The target is the Polymerase nucleotidyl transferase domain-containing protein from Lachnospiraceae.

Target sequence: MNEIVLNDEIIEKVKKETTEMVKAVMGKDLVKVVLYGSCARGNYTQDSDIDIALITDCDRLEVKKYNSRIAEISMKLAMKYFSIVNFVCLPYAEFNQKKSWYSYFRNIDSEGEVLYG

Starting antibody Fv, numbered sequentially along each chain: VH: QVQLQQSGPRLVRPSQTLSLTCAISGDSVSNTDVVWSWIRQSPSRGLEWLGRTNYNDRWKNDYAVSVKSRITVNPDTSRNQFTLQLNSVTPEDTALYYCARMDTNEPGEASEFDYWGQGTLVTVSS VL: QSALTQPASVSGSPGQSITISCTGTSSIPEDSYDYSWYQQHPDKAPKVLLYEVSQRASGVSSRFSGSKSGNTASLTISGLQAEDQADYHCSSLDNSDKGVFGGGTKLTVL

Predicted starting complex, target first:
């Protein structure tokens, strides 16, 4: 059985396909797509997750309307690339306010690779 | 293992400055993944958040509106500690004072104080 | 008064379940999941039980659970034990990311 393991080529394909799919799902509610974590830093291993932040114009309750479709995207990518893609949805206003003191959001902002927006 | 050890006077006269120290072991006051806070507790008001300091290229502070004009939280990297200064105290500032840590490198919305100092009871009386 | 309201006291018998509420005012975002719960025994510092509404801190028994409905967070303690007798505090962040604590709830186990 041919093994698919996380590498630079898979990451680039996931970045492109994720961006296309989330834009189609969320439309104008989507403000920014950011790759972060070990894949963005360049120190990933073959067992690493691909971490993606979806910065939205929705509050945390409103964005829940996209949960099933986002889960579908994650499942499709896992089936195709054998890679776990983790999504976190962050309201744009909250992200900009908290990144000044909350290191998780700051790291997305400072170390992340903007894929869209 | 993170430990927070508090020190400072237990009696302060009205109009003077209350000063407390929180010494840190098992972590660095300049750790960019955490914030350092002061919290006090009184029978009439319960737990009350006073303010925080955190390091990210610079030291940044945020204070409760109720004390903003009187409070300063000062980090000291050379001694690995941070201090509370509260100016112009009155008997209403009598409380049990705690320092605490909050880890901010967690996914989602996390706001828990995971480590607390032992507490310092400060009485403001003439 | 605080932007978070808790009952002053609750009581229960060993083996029962009890729930402590924590209701936010308009200064607490309706969609906030920044709710935490602390247990405090006499003469001790508070100890975190739950964060992010329902996540248990390391080493905390599964008897402690949390939920949120609208602007009210709830701590539920199942299978009450004598050592659960303590003060319980909720906390959150207001609209300006300033810390807020509820007034506290004294739990008596009878």
């Amino acid at each position: 059985m041919n093994e698919i393991v996380l590498n630079d080529e898979i990451i680039e394909k996931v970045k492109k396909e994720t961006t296309e799919m989330v834009k189609a799902v969320m439309g104008k509610d989507l403000v920014k797509v950011v790759l972060y974590g070990s894949c963005a830093r360049g120190n990933y291993t073959q067992d690493s997750d691909i971490d993606i932040a979806l910065i939205t114009d929705c509050d945390r309750l409103e964005v829940k309307k996209y949960n099933s479709r986002i889960a579908e995207i994650s499942m499709k990518l896992a089936m195709k690339y054998f890679s776990i893609v983790n999504f976190v949805c962050l309201p744009y206003a909250e992200f900009n306010q908290k990144k000044s003191w909350y290191s998780y959001f700051r790291n997305i902002d400072s170390e992340g690779e903007v894929l869209y927006g | 293992q993170v430990q927070l050890q508090q020190s400072g006077p237990r009696l302060v006269r009205p109009s003077q400055t209350l000063s407390l120290t929180c010494a840190i072991s098992g972590d660095s006051v300049s750790n960019t993944d955490v914030v350092w806070s002061w919290i006090r507790q009184s029978p009439s008001r319960g737990l009350e958040w006073l303010g925080r300091t955190n390091y990210n290229d610079r030291w940044k502070n945020d204070y409760a509106v109720s004390v903003k004009s009187r409070i300063t939280v000062n980090p000291d990297t050379s001694r690995n500690q941070f201090t509370l200064q509260l100016n112009s105290v009155t008997p209403e500032d009598t409380a049990l004072y705690y320092c605490a840590r909050m880890d901010t490198n967690e996914p989602g919305e996390a706001s828990e104080f995971d480590y607390w100092g032992q507490g310092t009871l400060v009485t403001v009386s003439s | 008064q605080s932007a978070l309201t808790q009952p002053a006291s609750v009581s229960g018998s060993p083996g029962q379940s009890i729930t402590i509420s924590c209701t936010g005012t308009s200064s607490i975002p309706e969609d906030s999941y920044d709710y935490s719960w602390y247990q405090q025994h006499p003469d001790k510092a508070p100890k975190v039980l739950l964060y992010e509404v329902s996540q248990r801190a390391s080493g905390v028994s599964s008897r402690f659970s949390g939920s949120k409905s609208g602007n009210t967070a709830s701590l539920t303690i199942s299978g009450l034990q004598a050592e659960d007798q303590a003060d319980y505090h909720c906390s959150s962040l207001d609209n300006s990311d300033k810390g807020v604590f509820g007034g506290g709830t004294k739990l008596t186990v009878l």

All structures and binding effects here are computed predictions, not measurements.

The first trial makes the heavy-chain mutation R52V in CDR-H2, where the arginine rests against target W101. The variant is predicted to bind far more weakly, and no reliable complex can be modelled. Valine may be too short to support the tryptophan ring. The starting design remains the template, the best design so far and the basis for the next trial.

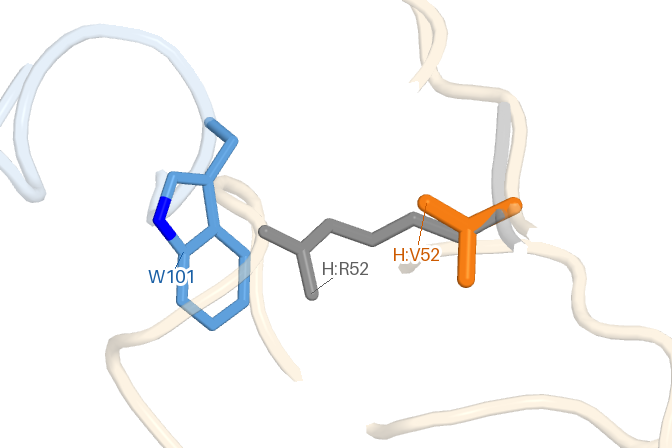
Heavy-chain R52V is overlaid on the template's pose beside target W101, with the old side chain gray, the new one orange and the target blue. Throughout, dashed lines are the polar contacts of just the one model drawn; some don't hold up in repeat predictions, and the text doesn't count them.

Next comes heavy-chain T104S in CDR-H3. The threonine lies against target W101 and Y102 and hydrogen-bonds with the backbone of S103 and Y104. This mutation is predicted to be harmless but no real gain. Serine keeps hydrogen bonds to both residues while losing the W101 contact, and other interface bonds rearrange. The threonine's methyl group therefore seems dispensable. The template is unchanged.

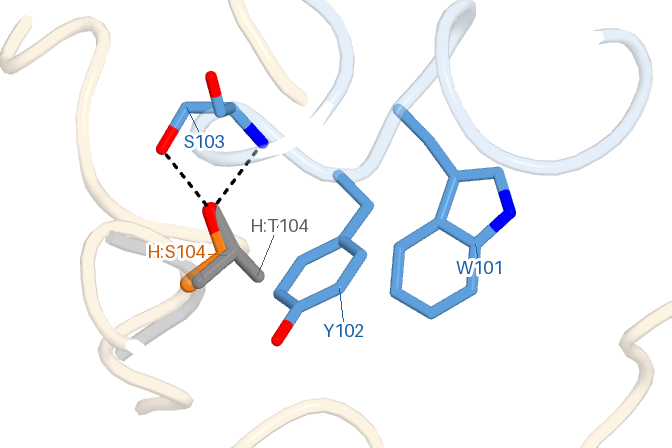
Heavy-chain T104S is shown with target W101, Y102 and S103.

Trial 3 pairs heavy-chain P107L with light-chain Y33N. The CDR-H3 proline sits against target Y104, while the CDR-L1 tyrosine only grazes target L61 and K64. Together the mutations are expected to reduce affinity sharply, and both are dropped. No dependable binding arrangement emerges. Losing proline's rigid ring could disturb the loop, but the blame cannot be assigned to either mutation alone.

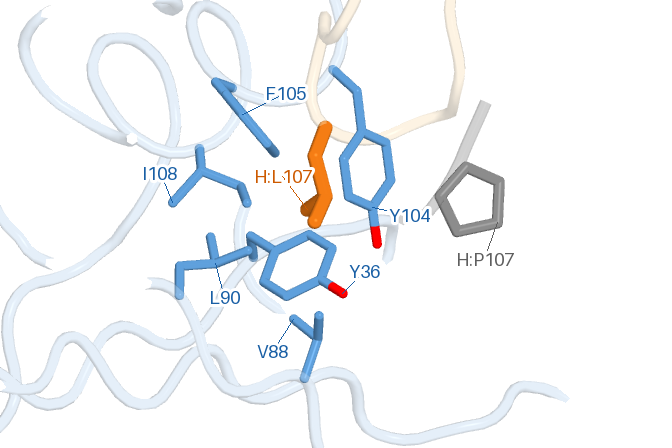
Heavy-chain P107L is overlaid on the template's pose among target Y36, V88, L90, Y104, F105 and I108.

Heavy-chain T104F returns to the threonine that touches target W101 and Y102 and pairs with the adjoining backbone. It is predicted to be very harmful, so the template keeps threonine. The variant cannot be placed on the target with confidence. Since serine is tolerated, the likely problem is that phenylalanine is too bulky where the backbones meet, or that it lacks a hydroxyl.

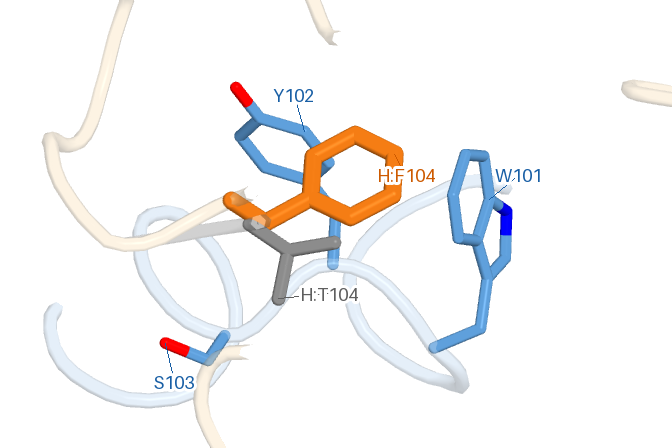
Heavy-chain T104F is superimposed on the template's pose near target W101, Y102 and S103.

Trial 5 combines heavy-chain E106T and light-chain D31R. The CDR-H3 glutamate hydrogen-bonds to target Y102 through its backbone. The CDR-L1 aspartate touches target D59, R60 and L61 and bonds to the R60 backbone, with its negative charge close to that of D59. The pair is predicted to bind more tightly and becomes the template.

Threonine keeps the backbone bond and adds a side-chain hydrogen bond to target Y102, while arginine forms salt bridges with target D59 and E62. Heavy-chain V35 also meets target W101. Turning repulsion into attraction is a plausible benefit, as is the added hydrogen bond, but their contributions are not separated.

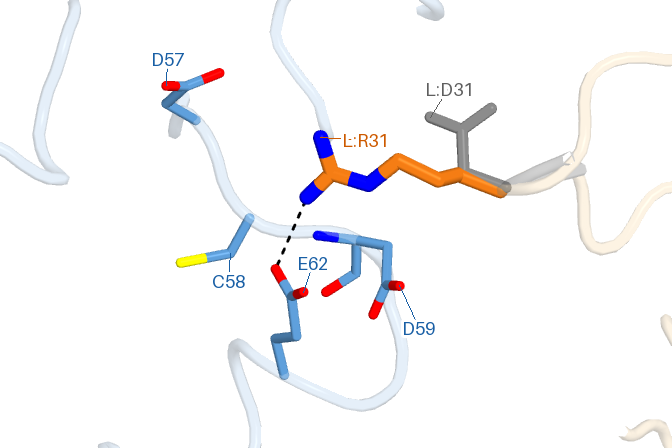
Light-chain D31R is shown with target D57, C58, D59 and E62, with the earlier binder laid onto the new pose.

Heavy-chain T106W and P107V then alter adjacent CDR-H3 residues. The threonine hydrogen-bonds to target Y102, and the proline contacts target Y104 while its backbone bonds to target R60. Predicted binding is much weaker, and the template stands. With no trustworthy complex to inspect, crowding by tryptophan and a change in loop shape are only possibilities. Both proline replacements fare badly, though each has a companion mutation.

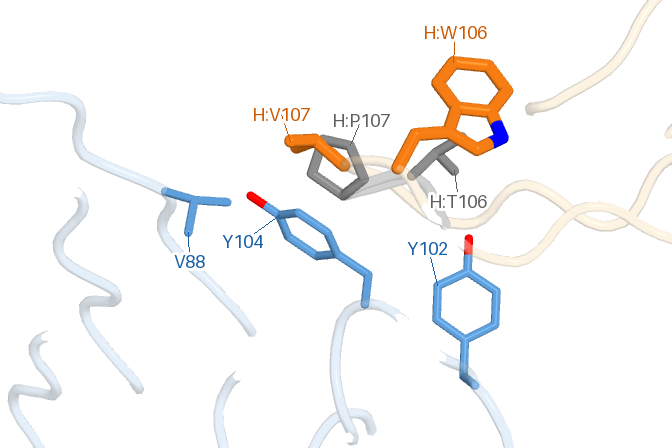
Heavy-chain T106W and P107V appear with target V88, Y102 and Y104.

In trial 7, heavy-chain T104L replaces the threonine that now nestles against target W101, Y102 and S103, still bonded to the target backbone. Leucine is expected to reduce affinity greatly and is not kept. Again, no convincing complex forms. Like phenylalanine, leucine is larger and has no hydroxyl, which suggests that this site needs a small polar side chain.

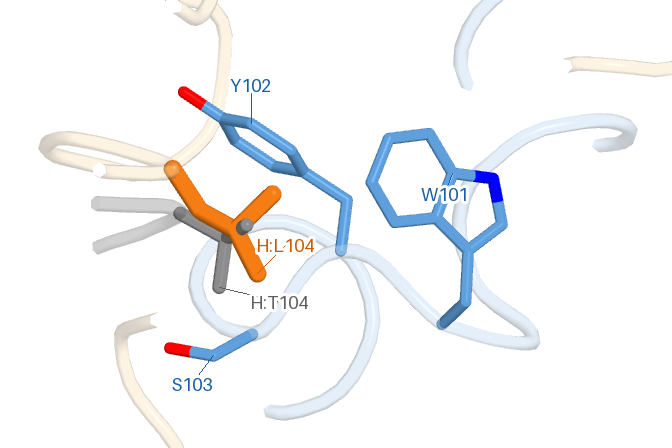
Heavy-chain T104L is laid onto the template's pose beside target W101, Y102 and S103.

Trial 8 joins heavy-chain V35I to light-chain R31Y. The CDR-H1 valine touches target W101, and the arginine makes salt bridges with target D59 and E62. The combination is predicted to be harmful and is set aside. Isoleucine still meets W101, but heavy-chain R52 no longer does. Tyrosine lies against target A93 and E94 and hydrogen-bonds to Q97. The cost could come from the lost salt bridges, altered packing around the tryptophan, or both.

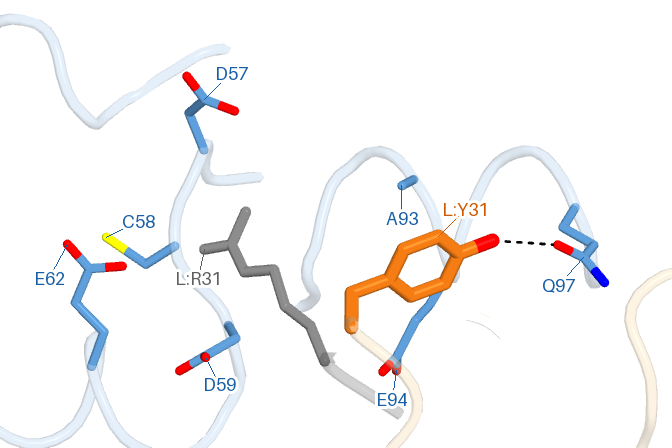
Light-chain R31Y is drawn with target D57, C58, D59, E62, A93, E94 and Q97.

Heavy-chain N105F changes a CDR-H3 asparagine that only brushes target S103, Y104 and N107. This variant is predicted to bind far more weakly, so asparagine stays. Phenylalanine makes equally marginal contact, which does not explain the result. However, heavy-chain T106 loses its side-chain bond to target Y102, and heavy-chain P107 its backbone bond to target R60. The mutation may act by shifting the loop.

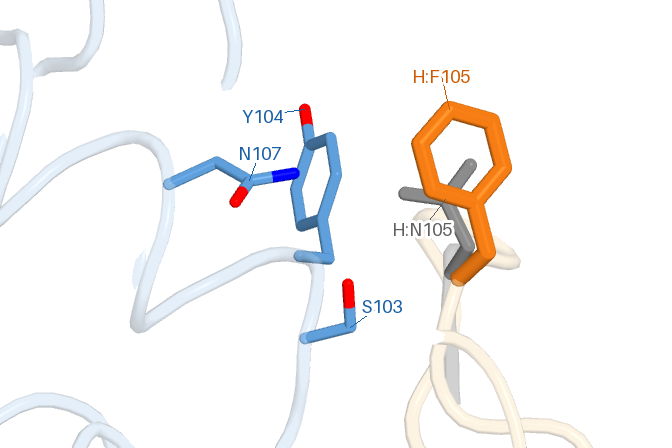
Heavy-chain N105F is shown beside target S103, Y104 and N107.

Trial 10 tests heavy-chain R52F with light-chain D97E. The arginine leans on target W101, and the CDR-L3 aspartate touches and hydrogen-bonds to target Q97 and W101. These mutations are expected to reduce affinity and are not carried forward. Phenylalanine preserves its contact with W101, although heavy-chain V35 loses its own. Glutamate touches only Q97 and makes neither hydrogen bond. Its extra length may misplace the carboxylate, but the heavy-chain mutation could also contribute.

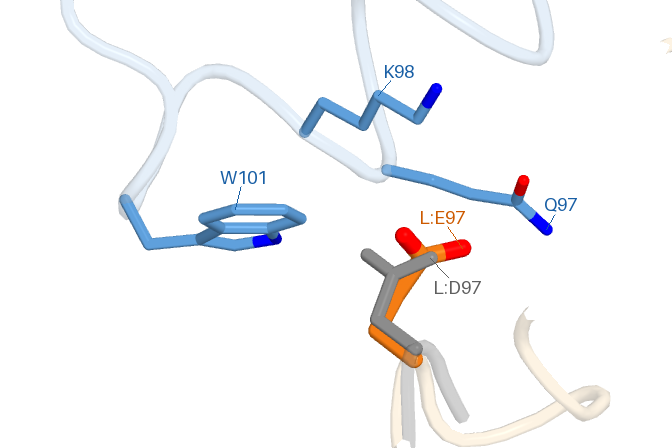
Light-chain D97E appears with target Q97, K98 and W101.

Heavy-chain E109Y replaces a CDR-H3 glutamate that forms a salt bridge with target R60 but also lies against the like-charged target E94. Predicted affinity is essentially unchanged, and the template keeps glutamate. Tyrosine contacts target R60, E94, K98 and F105 and hydrogen-bonds to E94. Broader packing and relief of repulsion probably offset the lost salt bridge.

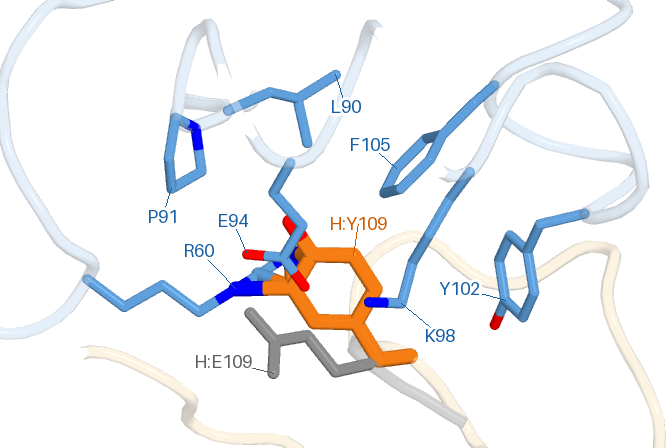
Heavy-chain E109Y is shown among target R60, L90, P91, E94, K98, Y102 and F105.

Trial 12 makes heavy-chain G108H, at a CDR-H3 glycine whose backbone hydrogen-bonds to target Y102. The mutation is predicted to be helpful and enters the template. Histidine makes the same backbone bond, so its own contacts do not explain the gain. Elsewhere, heavy-chain E109 gains a salt bridge with target K98, and light-chain D34 is no longer close to the like charge of target E94. A small loop adjustment may improve the surrounding charge pairing.

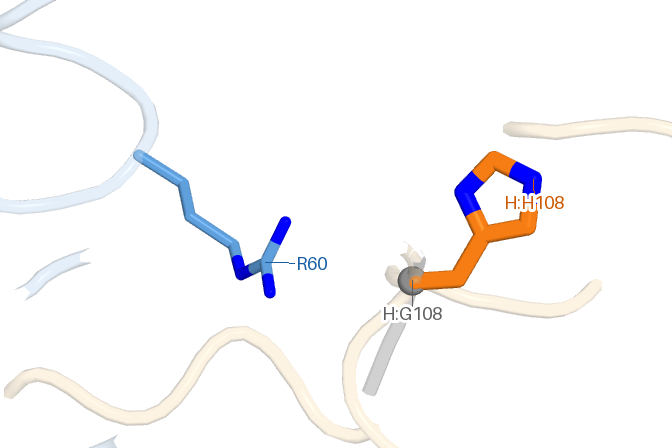
Heavy-chain G108H is drawn with target R60.

Light-chain L93N alters a CDR-L3 leucine that presses against target W101. Binding is predicted to weaken, so leucine is retained. Asparagine scarcely reaches the ring. New backbone hydrogen bonds appear elsewhere, but heavy-chain K60 loses its bond to the backbone of target S100, and heavy-chain E109 its bridge to target K98. A polar amide is probably a poorer partner for tryptophan than leucine's hydrophobic surface.

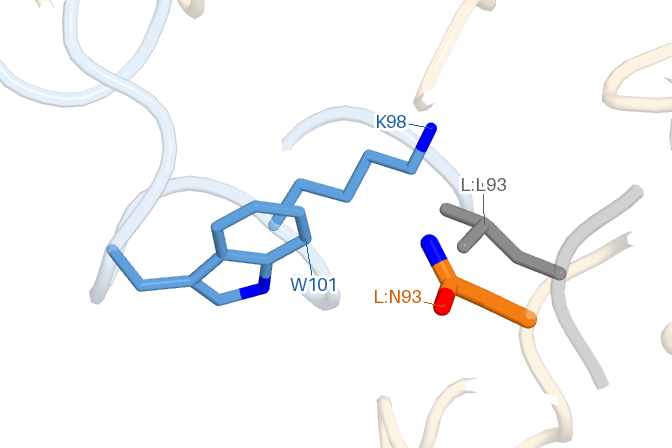
Light-chain L93N is shown near target K98 and W101.

Light-chain D97K reverses a charge. In this template the aspartate hydrogen-bonds to target Q97 and W101 and also forms a salt bridge with target K98. Lysine is expected to reduce affinity severely and is not adopted. It still touches Q97, but the hydrogen bonds and salt bridge are gone, as is the backbone bond from light-chain N95 to Q97. A long, positive side chain beside target K98 likely disrupts this polar network.

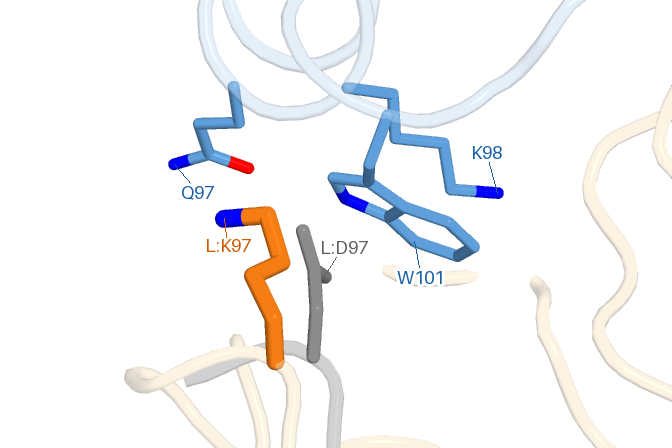
Light-chain D97K is drawn beside target Q97, K98 and W101.

Trial 15, heavy-chain D33N, neutralizes a CDR-H1 aspartate that hydrogen-bonds to target S103. The predicted effect is neutral, leaving the template as it is. Asparagine only skims target S103 and N107. The lost bond seems to contribute little, perhaps because water can satisfy the same groups.

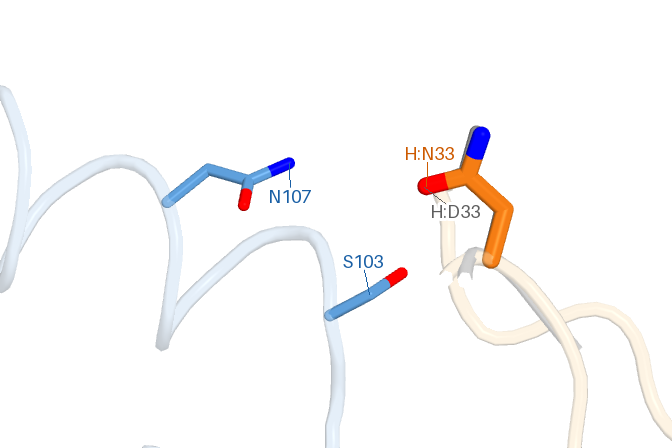
Heavy-chain D33N appears with target S103 and N107.

Heavy-chain T32S and light-chain D97A are tried together. The CDR-H1 threonine bonds through its backbone to target R106, while the aspartate engages target Q97, K98 and W101. The variant is predicted to bind more weakly, and neither mutation is kept. Serine preserves the backbone bond. Alanine still touches Q97 and W101 but loses the hydrogen bonds and salt bridge, and the CDR-H3 backbone bonds to target Y102 rearrange. Removing the aspartate is the likelier cause, given the other variants at that position, although this trial does not isolate it.

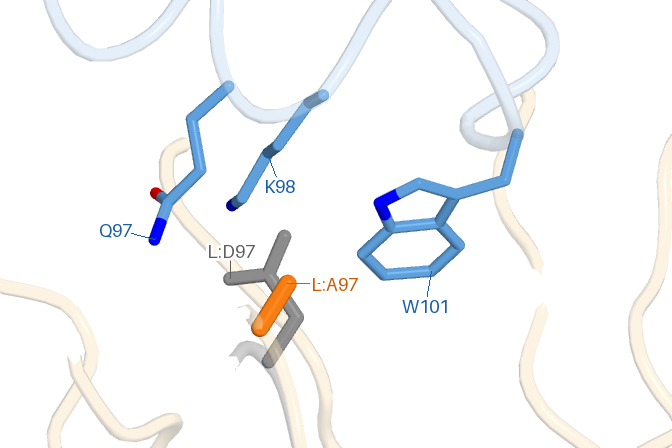
Light-chain D97A is shown with target Q97, K98 and W101.

Heavy-chain A110G removes a CDR-H3 methyl group that rests against target W101 and Y102. It is expected to enhance affinity and joins the template. Glycine makes only glancing contact with target K98 and Y102, and heavy-chain E109 loses its salt bridge to K98. The contacts thus do not account for the gain. Glycine's backbone freedom might let the loop settle with less strain.

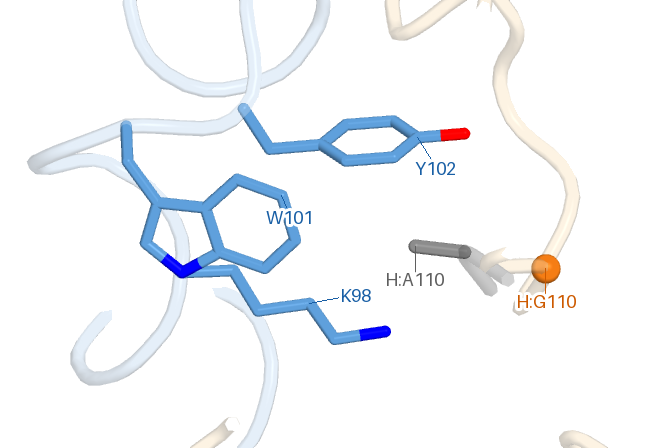
Heavy-chain A110G is drawn with target K98, W101 and Y102.

The best design of the series carries heavy-chain E106T, G108H and A110G with light-chain D31R. It is predicted to bind far more tightly than the starting design, and its interface is modelled with confidence.

Its sequence is: VH: QVQLQQSGPRLVRPSQTLSLTCAISGDSVSNTDVVWSWIRQSPSRGLEWLGRTNYNDRWKNDYAVSVKSRITVNPDTSRNQFTLQLNSVTPEDTALYYCARMDTNTPHEGSEFDYWGQGTLVTVSS VL: QSALTQPASVSGSPGQSITISCTGTSSIPERSYDYSWYQQHPDKAPKVLLYEVSQRASGVSSRFSGSKSGNTASLTISGLQAEDQADYHCSSLDNSDKGVFGGGTKLTVL

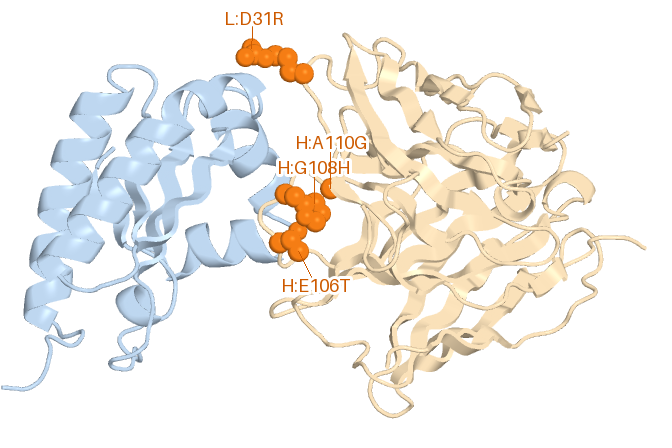
The whole final complex shows the target in pale blue and the binder in pale orange, with side chains that differ from the start as orange spheres.

Against this target, the predictions favor a binder that surrounds target W101 and lays CDR-H3 along target Y102 to Y104. Heavy-chain V35, R52 and M102 and light-chain L93 enclose the tryptophan. Valine is disfavored at heavy-chain 52, where reach seems to matter, and so is a polar amide at light-chain 93. Heavy-chain 104 suits threonine or serine, and bulky hydrophobic residues are best avoided there. The preferred loop continues with heavy-chain N105, T106, P107, H108 and G110, though the evidence for 106 and 107 comes only from paired mutations. Heavy-chain 109 accepts glutamate or tyrosine, and heavy-chain 33 aspartate or asparagine.

The predictions also favor well-placed charges on the light chain. Aspartate suits light-chain 97, beside target Q97, K98 and W101, while lysine is strongly disfavored. Arginine at light-chain 31, tested only in pairs, complements target D59 and E62. Even lightly contacting CDR-H3 positions call for care, since an aromatic ring at heavy-chain 105 is predicted to be very harmful.